Side-chain chemistry of a minibinder against a PRC-barrel protein

The target is a PRC-barrel domain containing protein from Actinomycetes, possibly represented here by a single domain. Its sequence is: MGYRERRVEMIARAAAPYLEPGEQIRTGFMTVTGSGIITVPAETIVVTDRAVLVVGRDGAQRLPRDVRFGKPSGIYHKFELDRTYKVHRQWFKEVVAADEALGASSTDDGPAAGPAAGEH

The site combines an arginine-rich N-terminal helix, exposed strands, isoleucine-bearing loops and a short helical segment. Against it is set a 68-residue minibinder with the starting sequence: QNLEKLSLSELIQYQKNNVPFDEEFEKEFESETAEAIAASGGEISDEELISFKKDFILFQIYMYLNYQ

Predicted starting complex, target first:
């Protein structure tokens, strides 16, 4: 299993216990804690067609799917959910994909017909 | 042990000794590092760049050890 497959597997495993029937993962990314040192994932953010899941060691928090993470820049990106999170640049494409998926389900940004249409 | 306490060169050596070579990771590491430098407009300090590289490599090691 290669690096890209491991990223996908990590996101899928983090979300799996908390997905509702028919709920589809759109994207996901890991966060870093504190001063940017990574030891164990502090939280994994999983964006679905219905929710934003914040997956920690002891369970998950389900947040509304109306959050935009903001256009990332630099080497780390910060955003607010229930608290401040910080994301390493290696995940910026997934952060962008999350906001694009929200825009694709709404008519106020870009094309309405996107890859997010995988579910009846 | 405390991989985050290793120097960048020690961490690279650990990665080479303990994680199978992964062409996709190496491509992504190189391209994202180059983009980070460009996006900073040359303002990134040596310390910030070292930390950025270490975190990138630590993520690969973490994922290899936990998601086999």
């Amino acid at each position: 299993m290669g690096y890209r497959e491991r990223r996908v597997e990590m996101i899928a495993r983090a979300a799996a216990p908390y997905l509702e029937p028919g709920e589809q993962i759109r994207t996901g990314f890991m966060t870093v804690t504190g001063s940017g040192i990574i030891t164990v994932p502090a939280e994994t953010i999983v964006v679905t067609d219905r929710a934003v899941l914040v997956v920690g060691r002891d369970g998950a928090q389900r947040l509304p799917r109306d959050v935009r993470f903001g256009k990332p820049s630099g080497i780390y990106h910060k955003f607010e959910l229930d608290r401040t999170y910080k994301v390493h640049r290696q995940w910026f494409k997934e952060v962008v994909a999350a906001d694009e998926a929200l825009g694709a389900s709404s008519t106020d940004d870009g094309p309405a017909a996107g890859p997010a249409a995988g579910e009846h | 042990q405390n991989l985050e306490k290793l120097s960048l060169s020690e961490l690279i050596q650990y990665q080479k000794n303990n994680v199978p070579f992964d062409e996709e990771f190496e491509k992504e590491f190189e391209s994202e590092t180059a983009e980070a430098i460009a996006a900073s407009g040359g303002e990134i300090s040596d310390e910030e760049l070292i930390s950025f590289k270490k975190d990138f490599i630590l993520f690969q090691i973490y994922m290899y050890l936990n998601y086999q």

In the starting complex, the binder's third helix lays Phe52, Phe56, Phe59 and Met63 across a surface running from target Ile75 and His88 to Tyr3 and Met10. Its second helix offers glutamates to the target's arginines. All structures and binding outcomes here come from prediction, and none has been measured. Each mutant is made from, and compared with, the best design so far, called the template.

The mutant D22L+F59I+M63T+Y67K is predicted to impair binding. Binder Leu22 cannot make the aspartate's hydrogen bond to the backbone of target Tyr3, and Thr63 no longer reaches target Met10. Lys67 gives up the tyrosine's hold on target Arg6, Met10 and Arg13, while Ile59 stays against Met30 and His88. A looser grip on the N-terminal helix is a plausible cause, though no single mutation can be blamed.

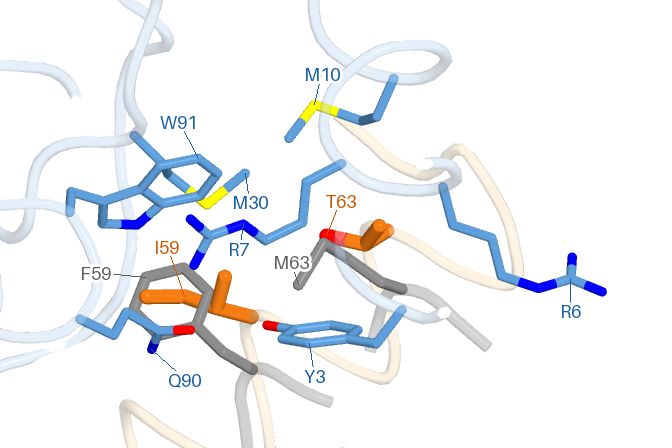
F59I and M63T, with old side chains in gray and new ones in orange, among target residues in blue that include Tyr3, Met10 and Met30. The close-ups each come from a single predicted structure, whose polar contacts are dashed; only those that persist from model to model count as bonds in the text.

With E32A+D55N+F56Y+M63F, predicted binding is much weaker. Binder Ala32 loses the salt bridge to target Arg89, Asn55 hydrogen-bonds to target Thr39 and Gln90 instead of Tyr76, and Tyr56 loses contact with His88. Binder Phe63 keeps the methionine's partners and also reaches target Trp91. The bulkier rings may fit poorly, but their effects cannot be separated from the polar changes.

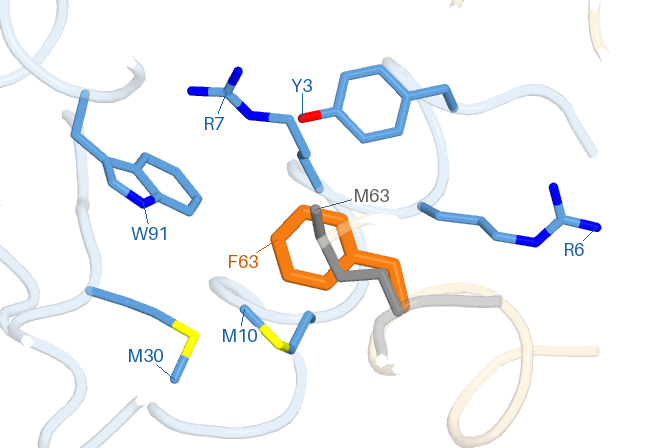
M63F beside target Tyr3, Arg6, Arg7, Met10 and Trp91.

E4M+A36W is predicted to weaken binding. Both new side chains find partners that the old ones only grazed: binder Met4 meets target Ile38, and Trp36 lies against target Ile75 and Arg89. However, binder Ile44 loses Ile75 and Glu32 loses its salt bridge to Arg89, suggesting that the large indole displaces existing contacts.

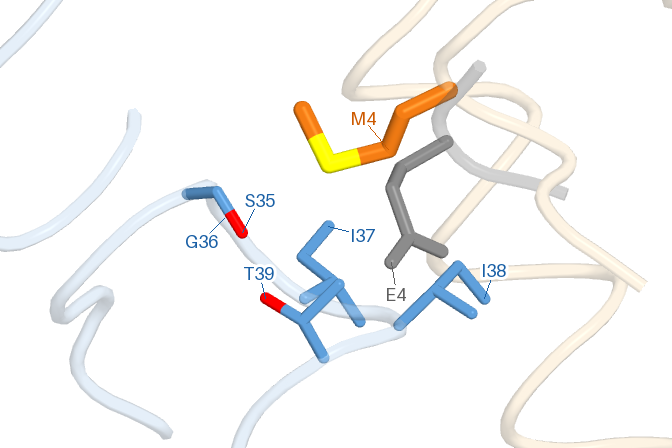
E4M near target Ile37, Ile38 and Thr39.

Predicted binding is also weaker for F25M. Binder residue 25 rests against target Tyr3 both before and after, so the contacts alone do not explain the result. A flat, rigid phenyl ring may simply suit the tyrosine better than a flexible methionine does.

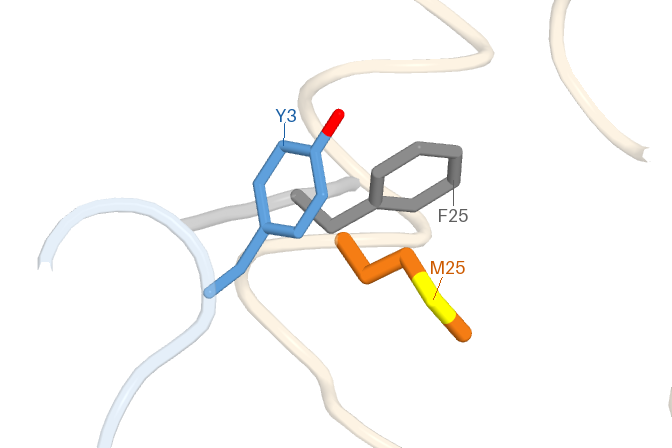
F25M next to target Tyr3.

D22F+F52Y is predicted to impair binding severely. Binder Tyr52 reproduces the phenylalanine's contacts with target Ile75, His88 and Arg89, whereas Phe22 loses the hydrogen bond to the Tyr3 backbone and finds no stable partner. The salt bridge from binder Glu32 also disappears. Aspartate is well suited to the exposed amides at the start of a helix, which makes its loss a reasonable suspect, although the added hydroxyl at position 52 may contribute.

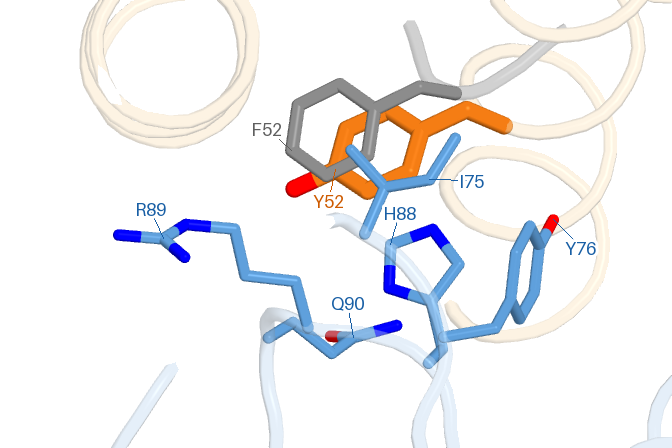
F52Y among target Ile75, Tyr76, His88 and Arg89.

F56L leaves predicted binding about the same, and the template is retained. Binder Leu56 touches target His88 and Gln90 as the phenylalanine does, so an aromatic ring seems unnecessary here. Nearby, binder Phe59 trades target Val32 for Tyr3, Met10 and Trp91, while binder Tyr62 loses Met30.

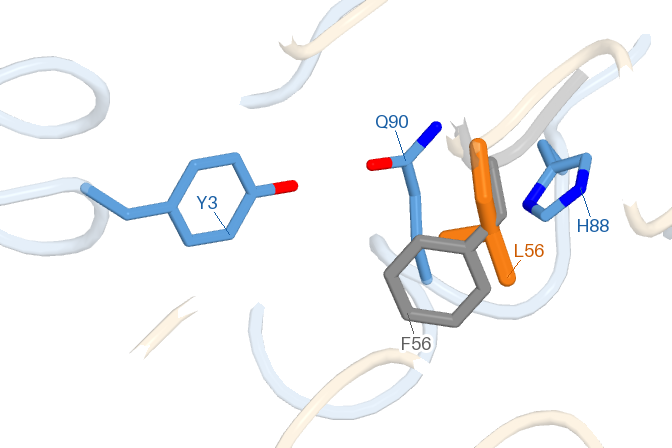
F56L with target Tyr3, His88 and Gln90.

For Y67W, predicted binding is weaker. Binder Tyr67 lies against target Met10 and Arg13, and its backbone hydrogen-bonds to Arg6. Tryptophan keeps none of this and only brushes target Pro41. The larger ring apparently cannot occupy the same niche, so aromatic character alone seems insufficient.

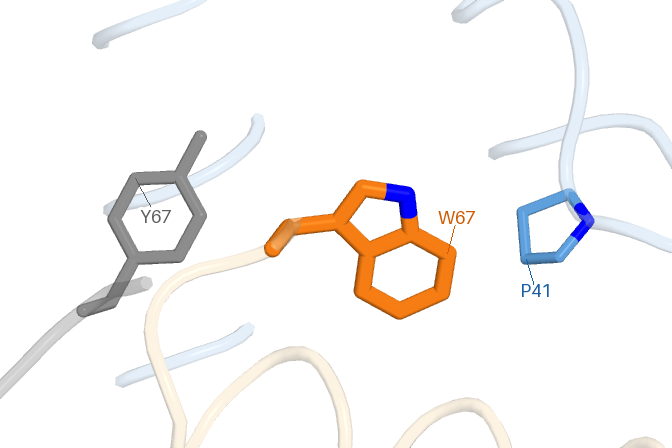
Y67W near target Pro41, with the old binder superimposed on the new pose.

Q68N makes no appreciable difference to predicted binding and is not kept. The binder's terminal glutamine only skims target Met1 and Arg6, and the shorter amide remains just as loosely associated with Arg6. This is consistent with a position at the fringe of the interface.

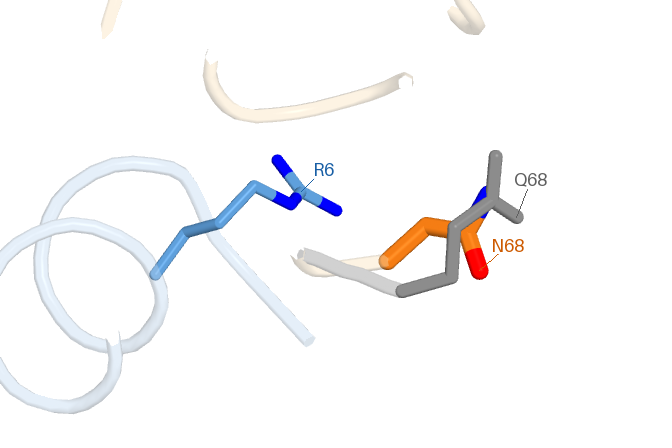
Q68N beside target Arg6.

F56D+F59Y is predicted to impair binding greatly. The binder can no longer be placed reliably on the target, so there are no new contacts to interpret. In the template, these phenylalanines cover target Met30, Val32, His88 and Gln90. Burying a carboxylate or a hydroxyl there probably costs favorable interactions with water, but the share of each is unknown.

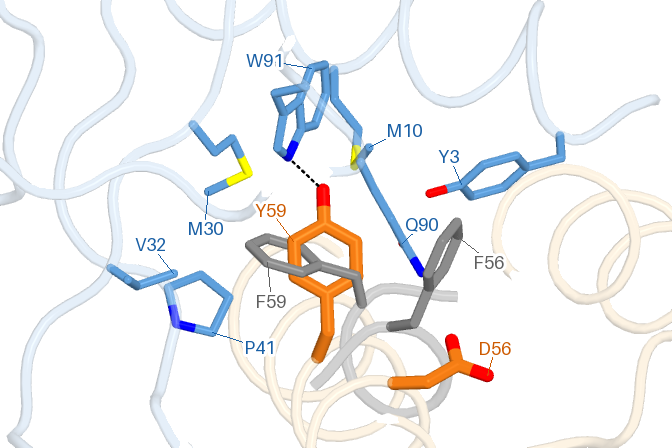
F59Y and F56D with target Met30, Val32, Gln90 and Trp91.

E32N is predicted to improve binding, and this mutant becomes the template. Binder Glu32 forms a salt bridge with target Arg89, whereas Asn32 makes only glancing contact with Arg89 and Gln90. The contacts do not account for the gain. One possibility is that a short neutral amide is easier to accommodate when binder Glu35 already pairs with the same arginine.

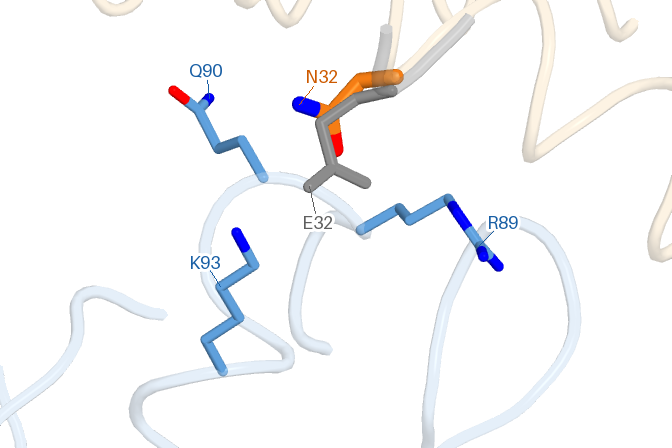
E32N facing target Arg89, Gln90 and Lys93.

On this template, D55L gives weaker predicted binding. Binder Asp55 hydrogen-bonds to target Tyr76 and touches Ile38 and His88. Leucine sits against target Val32, Thr39 and His88 but cannot form that bond. A bulky hydrocarbon may be unwelcome here because it shields the neighboring polar groups from water without offering them a partner.

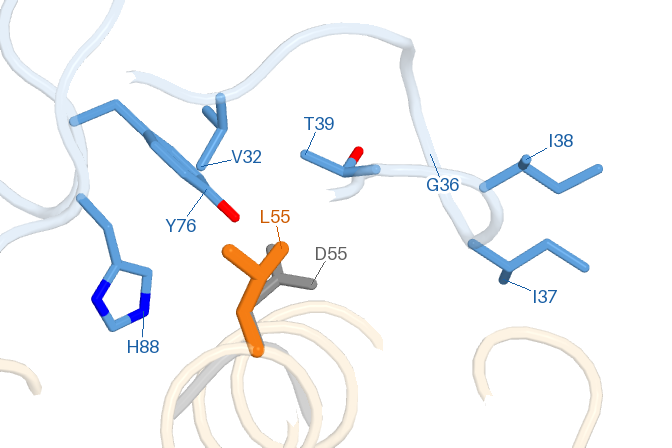
D55L among target Val32, Thr39, Tyr76 and His88.

With K27E+F56L, predicted binding is stronger, and both mutations pass into the template. Binder Lys27 has no lasting contact, but Glu27 forms a salt bridge with target Arg4. Leu56 again preserves the contacts with target His88 and Gln90, and binder Glu28, Asn32 and Glu35 settle against target Arg4, Gln90 and Arg89, respectively. Since F56L alone is neutral in the starting design, the charge reversal beside this basic helix is the likelier source of the gain.

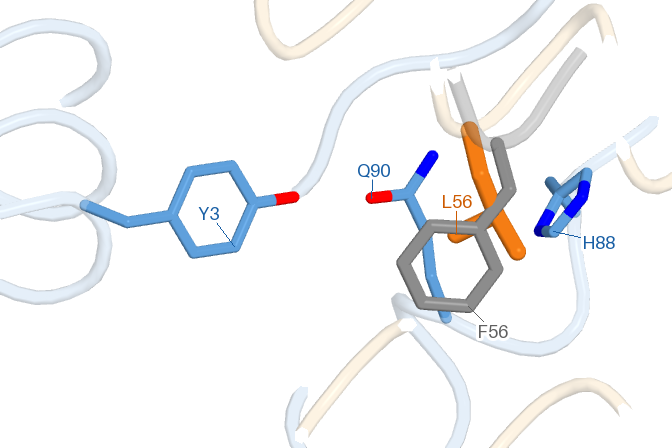
F56L alongside target Tyr3, His88 and Gln90.

N32A+D55N+L56M+Q60D is predicted to weaken binding sharply. Binder Asp60 gains a salt bridge to target Arg6, but Ala32 loses Gln90, Met56 loses His88, and Asn55 exchanges its hydrogen bond to Tyr76 for one to Gln90. Binder Glu35 also parts from target Arg89. The losses around the short target helix may together outweigh the new ion pair.

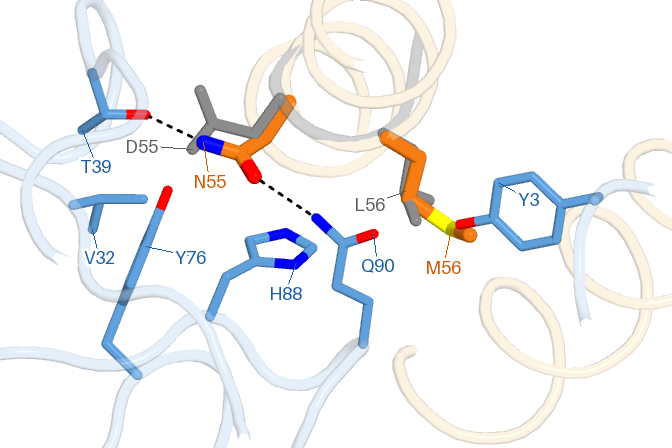
D55N and L56M near target Thr39, Tyr76, His88 and Gln90.

The combination N2K+S51Q+Q60H+M63I is predicted to improve binding and is carried forward whole. Binder Gln51 replaces the serine's hydrogen bond to the target Gly36 backbone with one to Thr39, and reaches Ile38 as well as Ile37. Binder Ile63 contacts target Tyr3, Arg6 and Arg7, where the template's methionine touches Arg6 and Met10. His60 stays against Tyr3, and Lys2 has no steady partner. A closer fit along the third helix could explain the gain, but no mutation is isolated.

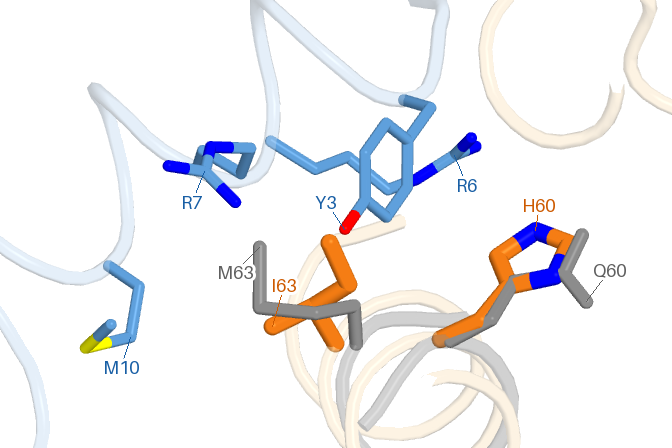
M63I and Q60H against target Tyr3, Arg6, Arg7 and Met10.

Predicted binding is far weaker for F25Y+S45D+E48M+Y64P. Binder Tyr25 still meets target Tyr3, Asp45 stays off the interface, and residue 48 shifts from target Ile37 to Ile75. Pro64 loses the tyrosine's contact with target Arg6, and the backbone hydrogen bond from binder Tyr67 to that arginine also goes. Proline lacks an amide hydrogen and may distort the end of the helix, though it is not tested alone.

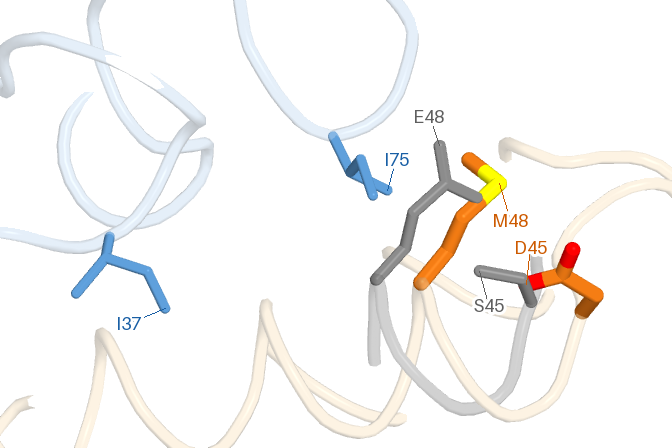
E48M and S45D with target Ile37 and Ile75.

E48D leaves predicted binding essentially unchanged and is not adopted. The binder's shorter acid loses target Ile37 and only grazes Ile75, while binder Glu35 loses its salt bridge to target Arg89. Neither interaction appears to be decisive in this template.

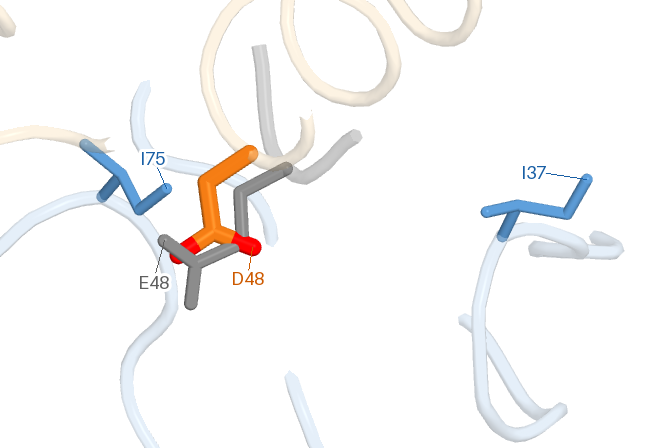
E48D near target Ile37 and Ile75.

With D55S, predicted binding is about level, so the template keeps Asp55. Binder Ser55 still touches target His88 but lacks the hydrogen bonds to Thr39 and Tyr76, and binder Phe52 loses its backbone bond to His88. These bonds therefore seem dispensable, which suggests that the earlier penalty for leucine reflects its bulk or hydrophobicity more than a missing hydrogen bond.

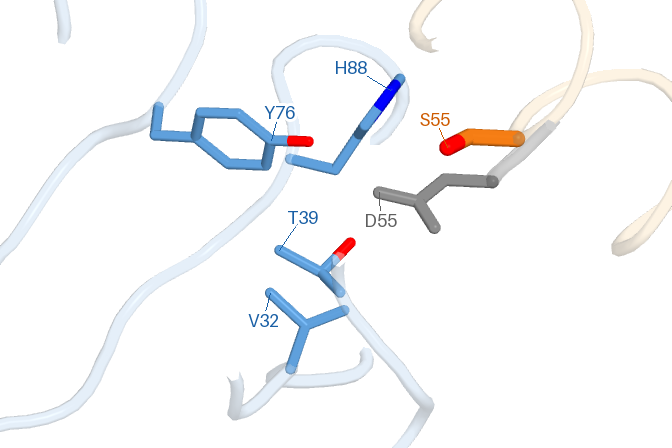
D55S among target Val32, Thr39, Tyr76 and His88.

I63T is predicted to impair binding. Binder Thr63 hydrogen-bonds to target Arg6 but gives up the isoleucine's contacts with Tyr3 and Arg7. Arg6 also gains binder Asp22 and His60 as partners while losing the Tyr67 backbone. Both side chains are beta-branched, so the result points to a need for nonpolar bulk that the new polar bonds do not replace.

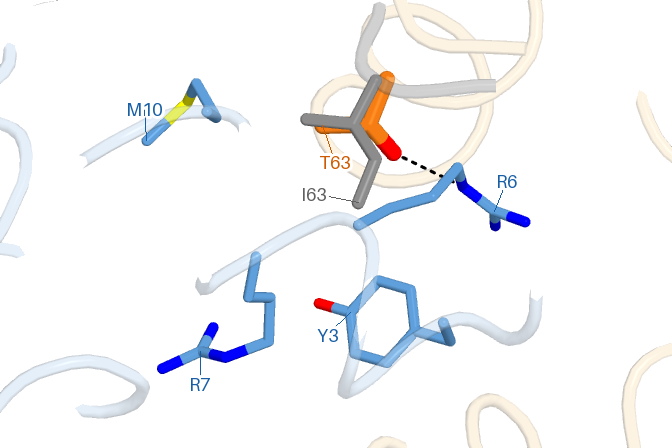
I63T beside target Tyr3, Arg6, Arg7 and Met10.

The best design overall carries N2K+K27E+E32N+S51Q+F56L+Q60H+M63I. Its interface is confidently modelled, and its predicted binding is far stronger than that of the starting design. Its sequence is: QKLEKLSLSELIQYQKNNVPFDEEFEEEFESNTAEAIAASGGEISDEELIQFKKDLILFHIYIYLNYQ

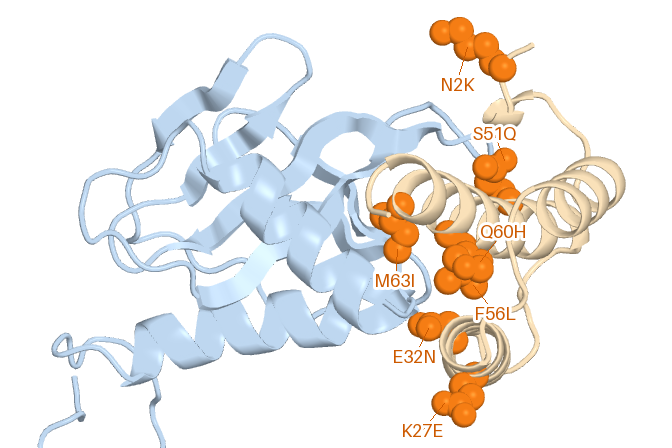
The final complex, with the target in pale blue, the binder in pale orange and side chains that differ from the start as orange spheres.

Against this target, the predictions favor a binder helix with a nonpolar face: Phe52 against target Ile75 and His88, leucine or phenylalanine at 56 against His88 and Gln90, and Phe59 among Met10, Met30 and Trp91. Along the target's N-terminal helix they prefer isoleucine to threonine at binder position 63, phenylalanine to methionine at 25, and tyrosine to tryptophan at 67. Around this core, the favored binder has Asp22 at the Tyr3 backbone, Glu27 opposite Arg4, a neutral Asn32 near Gln90, Gln51 beside Thr39, and aspartate or serine at 55.

The predictions disfavor leucine at binder position 55. With less certainty, because the mutations occur in combinations, they also argue against asparagine at 55, hydrophobic replacements for Asp22, added charge or hydroxyls at 56 and 59, and proline at 64. They do not consistently reward larger side chains or extra salt bridges, so a new contact is best judged together with the contacts it displaces.